# Tuning a minibinder against a flavodoxin domain

The surface this binder covers, on a flavodoxin domain-containing protein, is built from helices and neighbouring loops, with aromatic and other greasy side chains set among charged ones. The binder is a 77-residue, three-helix miniprotein. All structures and outcomes here are computational predictions, and none has been measured.

Target: MIILVGYVSIEGQSKKIAETIAAQIEKGGDRAVLFNVVTGAEYGVDHPEAVILCAPIHAGRYPAPFVDFVERERDWLKSVPSAFVSVSLFIRSEFAEEREEAMHFPDALMAQTGWTPGMVHHAAGALRYTEYDFFKRWMAKRLAEREGAPTDVKQIHEFTDWPALEGFTKQFLAAAKA

Starting binder: SVKERIKELFKSFKFFFEAVLENNGLGINDDMLKAMKDFRDFLNNTDDEKEIKKRFAEFMEQMLDLLVKALKEKRKQ

Co-folded model of the target and the binder:
């Protein structure tokens, strides 16, 4: 089976997610075609049999090039098994209203474009490296200035649940082959 | 604008801070949640760029103080 894995990435996490999906597809014996929606001219395959698209939320919106691609390719996207991976910081927020907002961003995309993917997965994005580096350096400095503060605070810069993404991809491929 | 930039930094800082909590065996507590909600409410009702910058810096320091307090309390348990 030939699967198009299309992505738009601003901070790199959506690309990493798409690459991980593509690698899993290849390891399973299928062919993945990795496609950058912004920089790609053509996917290089005339008849992808299924599609997975991956895009981040930034400032409450999916990137315009991604939305334009979905609108332009809507008829084809509806003609094959399709899935969407929505990447956001807020899917793991402690604020319930932010999680709820993140869960509904795909609904706005579907209403705007007319594309309804067969499956949607919500993936937590990583911080941009420059933001993470700034916050990490700031915190380390300010903790060192505080009496009695811990000296070994563990930090991470990404929260993608890779096992959940693997399960989603496996479920989608099984559905697409049925 | 400064306000829109601070809104994005606030969202990124919350994510960063929650990650630090989780990696240190902590969850967000009521004081942390209140501080986050108070800054969000301030930001929604204020357009003064100088005051927004000042209050964001104060918010970050407040959250760090709350983290230190939570870590000390965990060590007592």

Each round makes one or two swaps in the running best, which begins as the starting binder. Swaps are always in the binder, and residues numbered above 77 always belong to the target.

## Round 1: L71R

What does an arginine do late in the binder's third helix?

Result: L71R scores level with the running best and is not kept. Leu71 rests on the target's Pro150, whereas Arg71 forms a salt bridge with Glu147. The binder's Glu22 meanwhile loses its bridge to Arg92, so gains and losses may cancel.

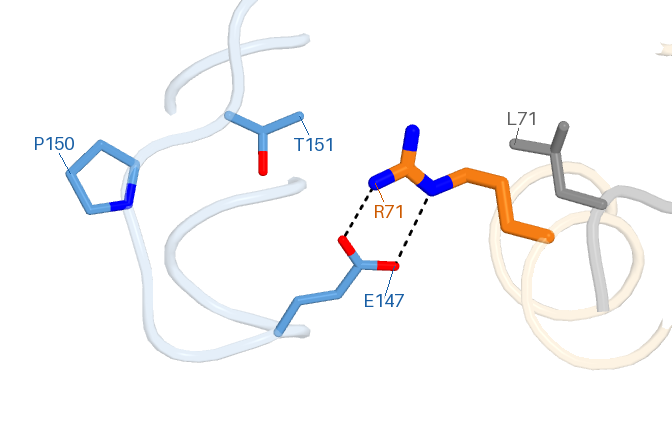
L71R near the target's Glu147, Pro150 and Thr151, with the old side chain gray, the new one orange and target residues blue. Only one of the repeated predictions is pictured each time, with dashes for its possible hydrogen bonds; a bond that most other predictions lack is treated as absent in the text.

## Round 2: E22P/M36R

How does the binder take a proline in helix 1 and an arginine in helix 2?

Result: E22P/M36R scores far below the running best. Glu22 had paired with the target's Arg92, and Met36 had lain against Phe95. The variant cannot be placed reliably, so its contacts are unknown. Proline may disrupt the helix, and arginine may suit a greasy spot poorly.

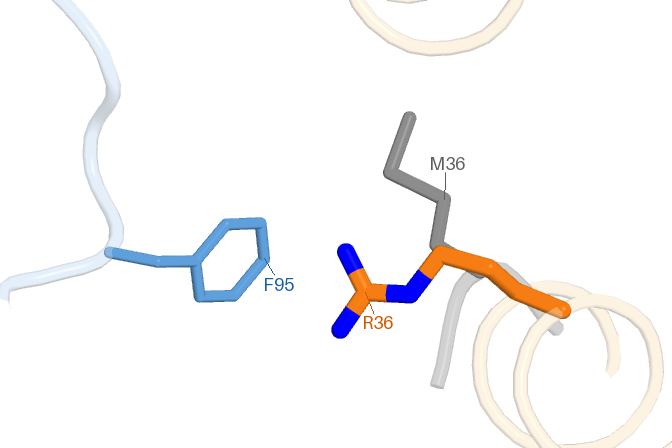
M36R beside the target's Phe95.

## Round 3: E18K

What happens when a charge in helix 1 is reversed?

Result: E18K scores above the running best and replaces it. Glu18 sat against the target's Glu94, acid beside acid. Lys18 makes a salt bridge there, hydrogen-bonds to the backbone of Arg92 and touches Phe159. Turning repulsion into attraction probably outweighs being close to Arg92's positive charge.

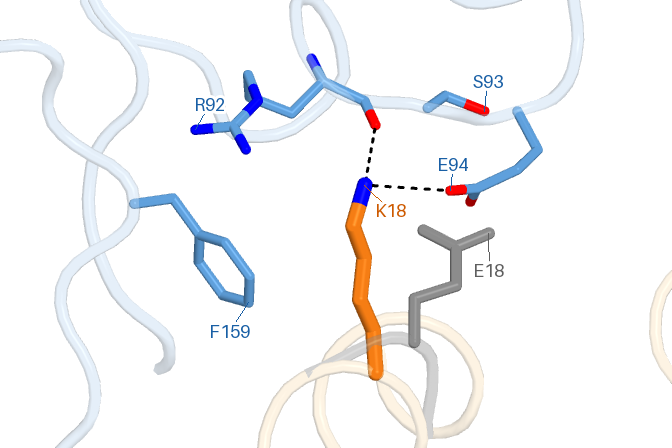
E18K with the target's Arg92, Ser93, Glu94 and Phe159.

## Round 4: N23L/N24I

How do greasy side chains compare with the asparagines that end helix 1?

Result: N23L/N24I scores below the running best. Asn23 touched the target's Lys154 and hydrogen-bonded to His157, while Leu23 only grazes Gln155. Ile24 reaches Pro150, where Asn24 had just faint contacts nearby. The binder's Phe15 also loses Phe90, Arg92 and Ser93, and the added grease seems too little compensation.

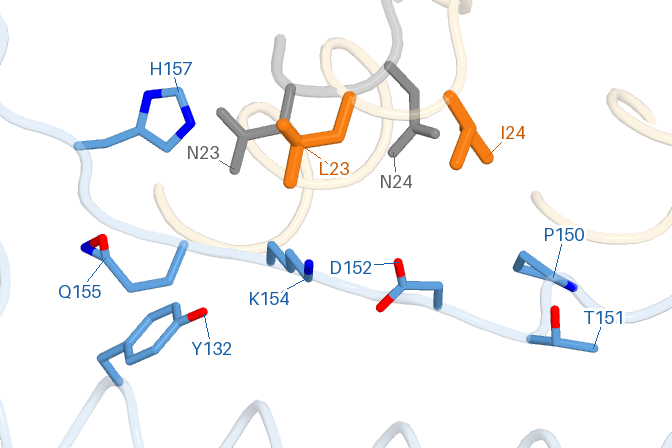
N23L/N24I near the target's Pro150, Lys154, Gln155 and His157.

## Round 5: L9S/F15L

What comes of shrinking two hydrophobic residues in helix 1?

Result: This pair lands below the running best. Position 9 only brushes the target as leucine or serine. Phe15 spanned the target's Leu89, Phe90, Arg92, Ser93 and Phe159, but Leu15 retains just Leu89 and Phe159. The missing ring is the likelier cause, though neither swap is tested alone.

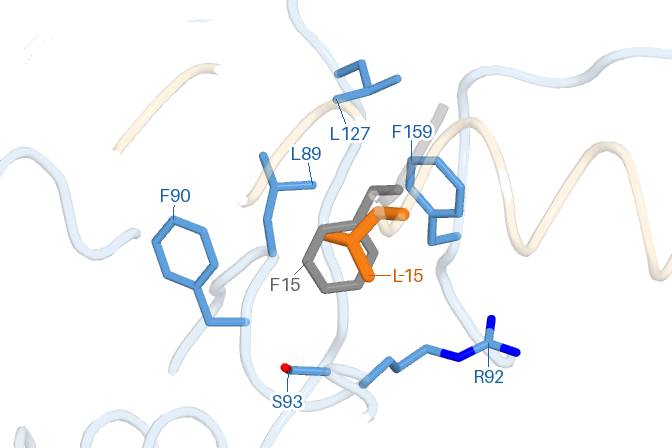
F15L among the target's Leu89, Phe90, Arg92, Ser93 and Phe159.

## Round 6: K14R/L64A

What about arginine for lysine in helix 1, with a smaller side chain in helix 3?

Result: K14R/L64A scores above the running best and is carried forward. Arg14 keeps the lysine's contact with the target's Phe95 and its bridge to Glu98. Ala64 holds Trp138 and Met139 but gives up the leucine's reach to Arg142, Leu143 and Arg146. The binder's Phe13 and Phe17 now meet Met139, perhaps because less bulk lets the helices settle. Either swap could be responsible.

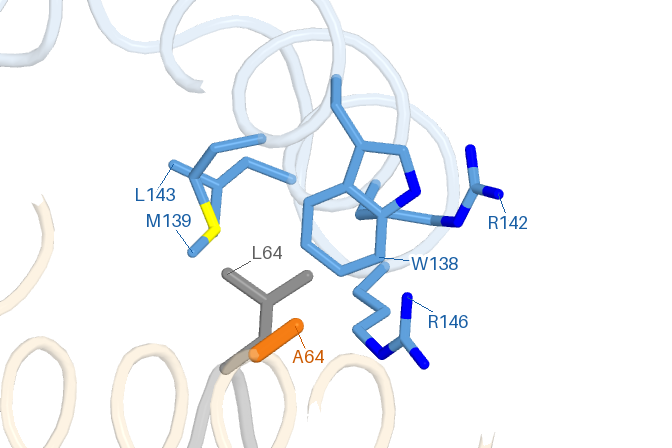
L64A facing the target's Trp138, Met139, Arg142, Leu143 and Arg146.

## Round 7: E8Q/D65S

What follows from neutralizing acids in helices 1 and 3?

Result: The variant ties with the running best, which stays. Glu8 lay close to the target's like-charged Glu131, and Gln8 makes no lasting contact. Ser65 skims Arg146, where Asp65 had a salt bridge. Relieving a repulsion may offset losing an attraction.

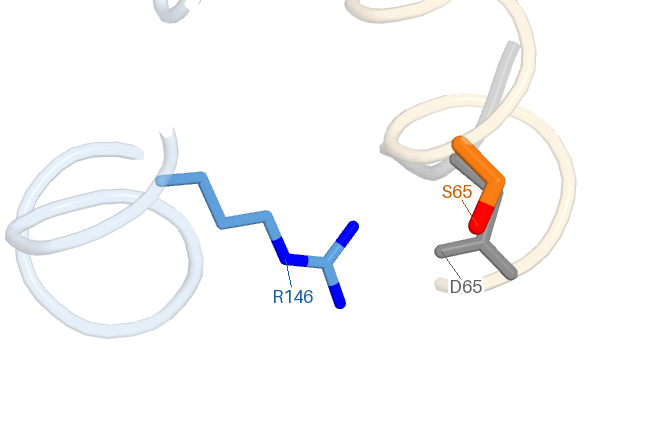
D65S beside the target's Arg146.

## Round 8: K11V/L71R

How does a valine in helix 1 combine with arginine at position 71?

Result: K11V/L71R scores above the running best, and both swaps stay. Lys11 touched the target's Phe90, while Val11 nestles against Leu89 as well, a natural match for a compact nonpolar group. Leu71 has no stable contact by now, and Arg71 again bridges to Glu147. Its neutral showing in round 1 points toward the valine, but that was a different background.

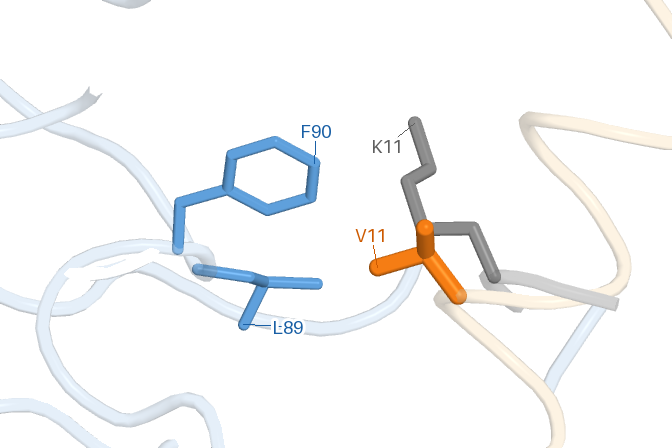
K11V against the target's Leu89 and Phe90.

## Round 9: F15E/R40D

What do new acids in helices 1 and 2 bring?

Result: F15E/R40D scores below the running best. Glu15 still touches the target's Leu89 and Phe159 and bridges to Arg92, but it puts a charge where a ring sat, close to Glu94. Arg40 lay on Phe95 and paired with Glu97, whereas Asp40 loses both and approaches Glu98. Both acids are probably repelled by this acidic stretch.

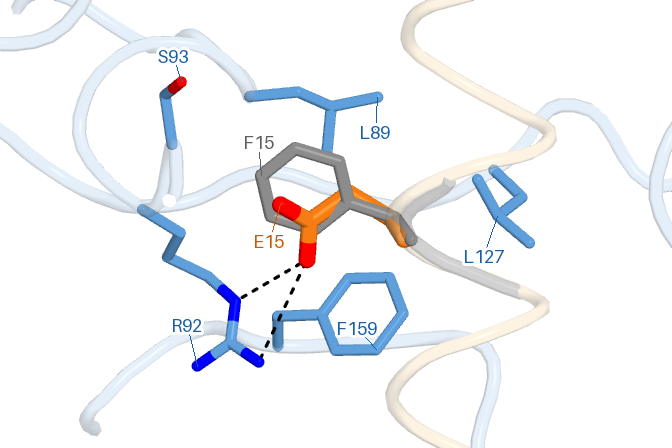
F15E among the target's Leu89, Arg92, Ser93 and Phe159.

## Round 10: R40K/L67G

How do lysine in helix 2 and glycine in helix 3 fare?

Result: Together they score below the running best. Lys40 bridges to the target's Glu97 and Glu98 but lacks the arginine's contact with Phe95. Gly67 forfeits the leucine's hold on Met139 and Leu143. Glycine also tends to loosen helices, making it a plausible cause, though the lysine may contribute.

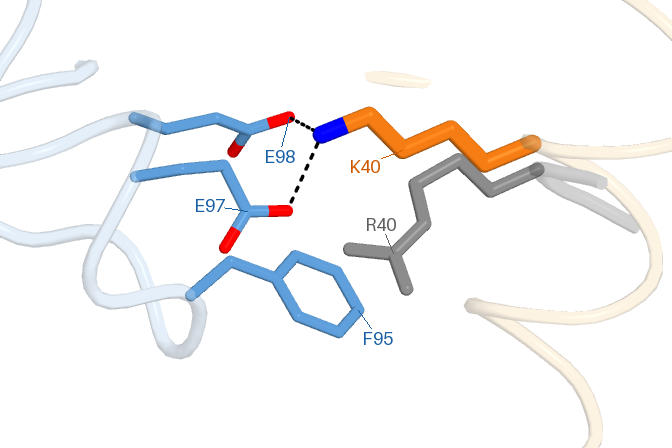
R40K with the target's Phe95, Glu97 and Glu98.

## Round 11: F16K/M36H

What if hydrophobic residues in helices 1 and 2 turn polar?

Result: F16K/M36H falls far below the running best. Phe16 was surrounded by the target's Tyr132, Phe135, Lys136, Met139 and Val153. Lys16 keeps Tyr132 and Phe135 and hydrogen-bonds to the backbone of Glu131, but loses the rest. His36 retains the methionine's contact with Phe95 and drops Glu94. A charge in that largely greasy pocket looks like the bigger cost, though the swaps are not separated.

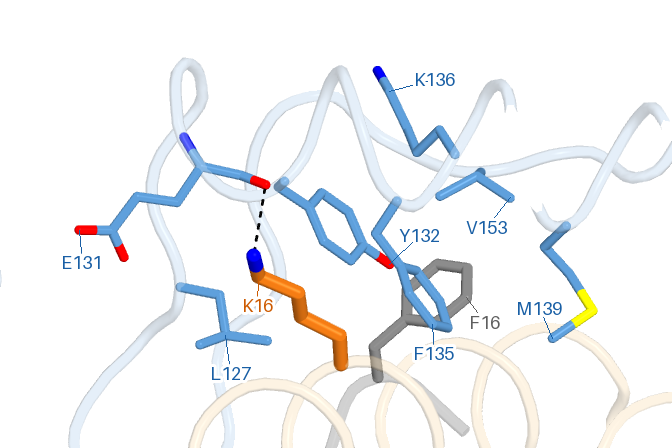
F16K among the target's Glu131, Tyr132, Phe135, Lys136, Met139 and Val153.

## Round 12: R14M/K18E

What happens when helix 1 trades two bases for a methionine and an acid?

Result: The variant scores far below the running best. Arg14 hydrogen-bonded to the target's Ser93, bridged to Glu94 and Glu98, and leaned on Phe95. Met14 keeps only Phe95. Glu18 replaces the lysine's bridge to Glu94 with like-charge contact, undoing round 3. This acidic patch appears to need positive partners.

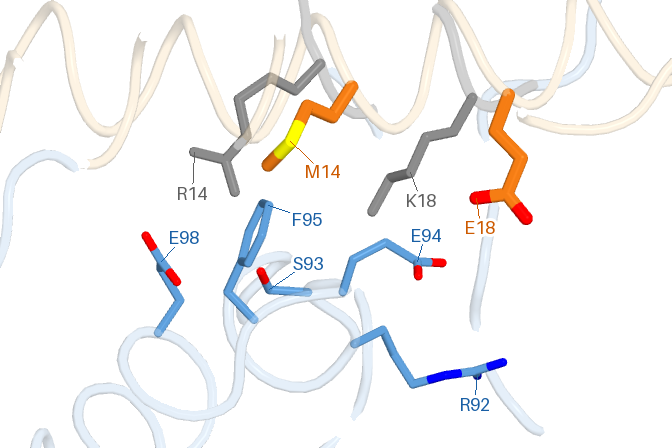
R14M/K18E with the target's Arg92, Ser93, Glu94, Phe95 and Glu98.

## Round 13: K76A

Does alanine near the binder's C-terminus change anything?

Result: K76A scores about even with the running best and is left behind. Neither lysine nor alanine has a consistent contact with the target, which fits the lack of effect.

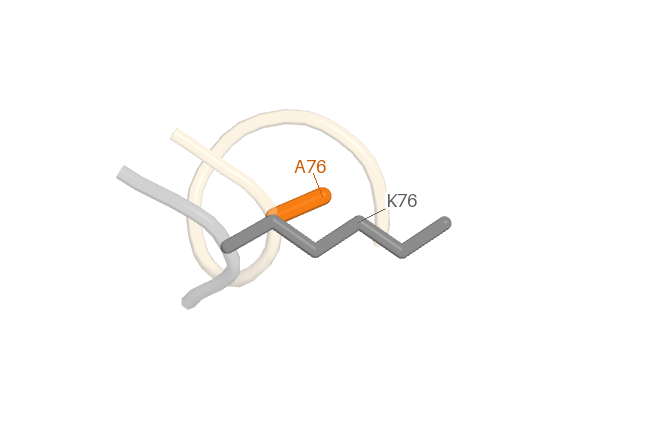
K76A, with no target residue close enough to draw.

## Round 14: R5E/E8D

What do a charge reversal and a shorter acid do early in helix 1?

Result: R5E/E8D scores above the running best and takes its place. Arg5 bridged to the target's Glu131 but sat near the positive Arg128, and Glu5 merely grazes the target's Ala59. Glu8 only brushed that alanine, whereas Asp8 hydrogen-bonds to its backbone and touches the target's His58. The binder's Glu4 also reaches Ala59, and its Lys7 gains Phe90 and a bridge to Glu101. The pair seems to seat this end of the helix better.

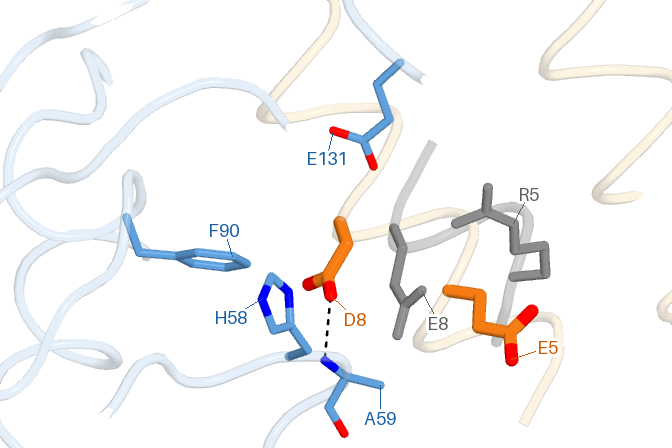
R5E/E8D near the target's His58, Ala59, Phe90 and Glu131.

## Round 15: F13H

How does histidine compare with phenylalanine at position 13 of helix 1?

Result: F13H scores below the running best. Phe13 lies against the target's Phe135, Trp138 and Met139, while His13 reaches only Phe135. A smaller, more polar ring probably covers this hydrophobic helix face less well.

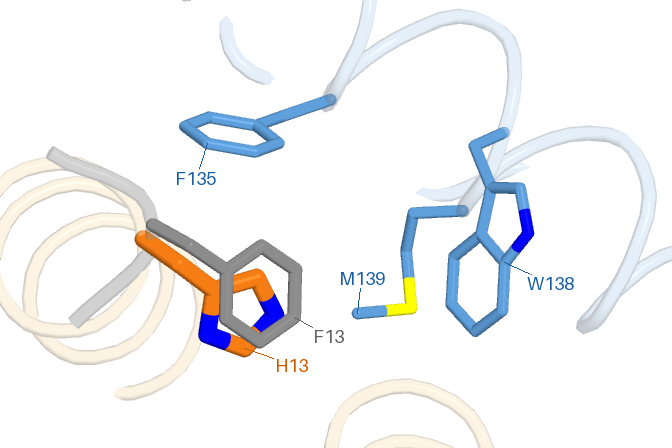
F13H beside the target's Phe135, Trp138 and Met139.

## Round 16: K18N/R40K

What about asparagine in helix 1 alongside lysine in helix 2?

Result: K18N/R40K comes in below the running best. Asn18 hardly reaches the target's Glu94, losing the lysine's salt bridge. Lys40 preserves the arginine's contact with Phe95 and bridge to Glu97, and adds Glu98. That casts suspicion on position 18, although R40K has now appeared in two lower-scoring pairs.

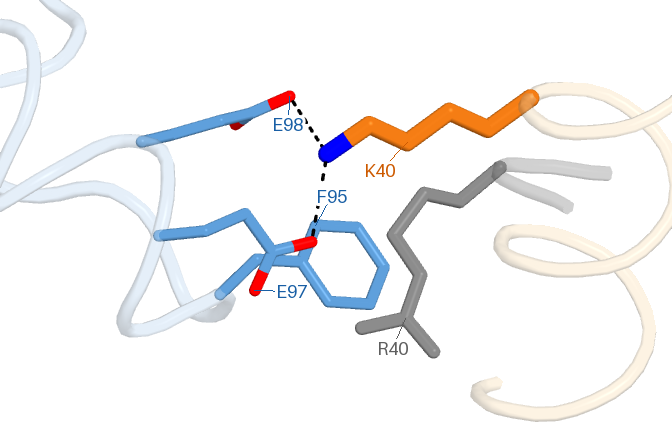
R40K near the target's Phe95, Glu97 and Glu98.

## Round 17: R14L/K18N

How do uncharged residues fare at positions 14 and 18?

Result: R14L/K18N scores far below the running best. Leu14 keeps the target's Phe95 but loses the arginine's bonds to Ser93, Glu94 and Glu98, and Asn18 again only brushes Glu94. Unlike in round 12, no acid is introduced, which suggests that losing these attractions is costly even without new repulsion.

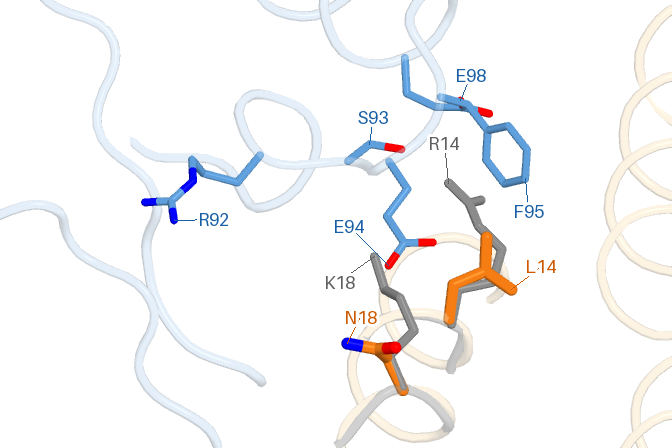
R14L/K18N with the target's Arg92, Ser93, Glu94, Phe95 and Glu98.

## Round 18: E4K/D65F

What if acids in helices 1 and 3 become lysine and phenylalanine?

Result: E4K/D65F scores below the running best. Lys4 drifts from the target's Ala59, where Glu4 rested, and Phe65 trades the aspartate's bridge to Arg146 for a glancing touch. The binder's Lys7 and Asp8 also lose contacts gained in round 14. Round 7 tolerated losing the Arg146 bridge, so the disturbed start of helix 1 may matter more.

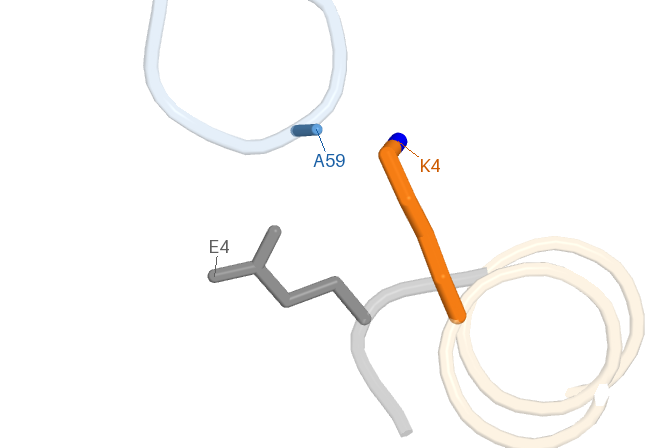
E4K beside the target's Ala59.

## What this target wants

The best design overall comes from round 14 and carries R5E/E8D/K11V/K14R/E18K/L64A/L71R. It scores far above the starting binder, with a confidently predicted interface.

Final binder: SVKEEIKDLFVSFRFFFKAVLENNGLGINDDMLKAMKDFRDFLNNTDDEKEIKKRFAEFMEQMADLLVKARKEKRKQ

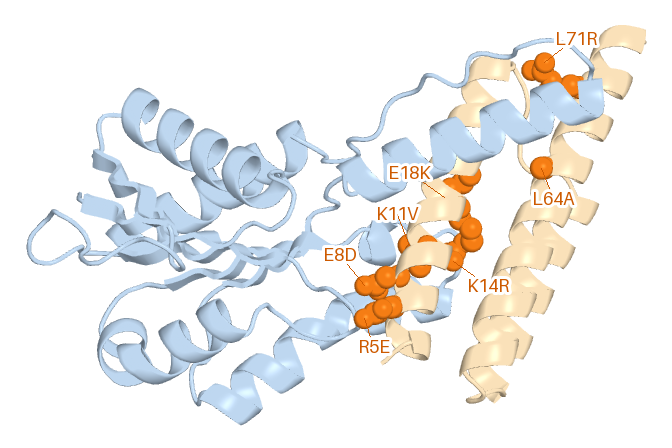
The final complex, with the target pale blue, the binder pale orange and side chains that differ from the start as orange spheres.

The predictions favor a binder whose first helix supplies both grease and charge. Its Phe13 and Phe16 cover the target's surface around Phe135 and Met139, while Phe15 fits against Leu89 and Phe159, and Val11 against Leu89 and Phe90. Positive side chains at binder positions 14 and 18 answer the target's Glu94 and Glu98, with Arg40 in helix 2 meeting Glu97.

Around that center, the favored design has Asp8 against the target's His58 and Ala59, Met36 on Phe95, a small Ala64 beside Trp138, Leu67 on Met139 and Leu143, and Arg71 paired with Glu147. Support for these is softer, since it comes from paired swaps.

The predictions argue against shrinking or charging the phenylalanines at 13, 15 and 16, removing the positive charges at 14 and 18, or pointing acids at the target's stretch from Glu94 to Glu98. Proline or glycine within the binder's helices also looks best avoided, though each was tried only alongside another swap.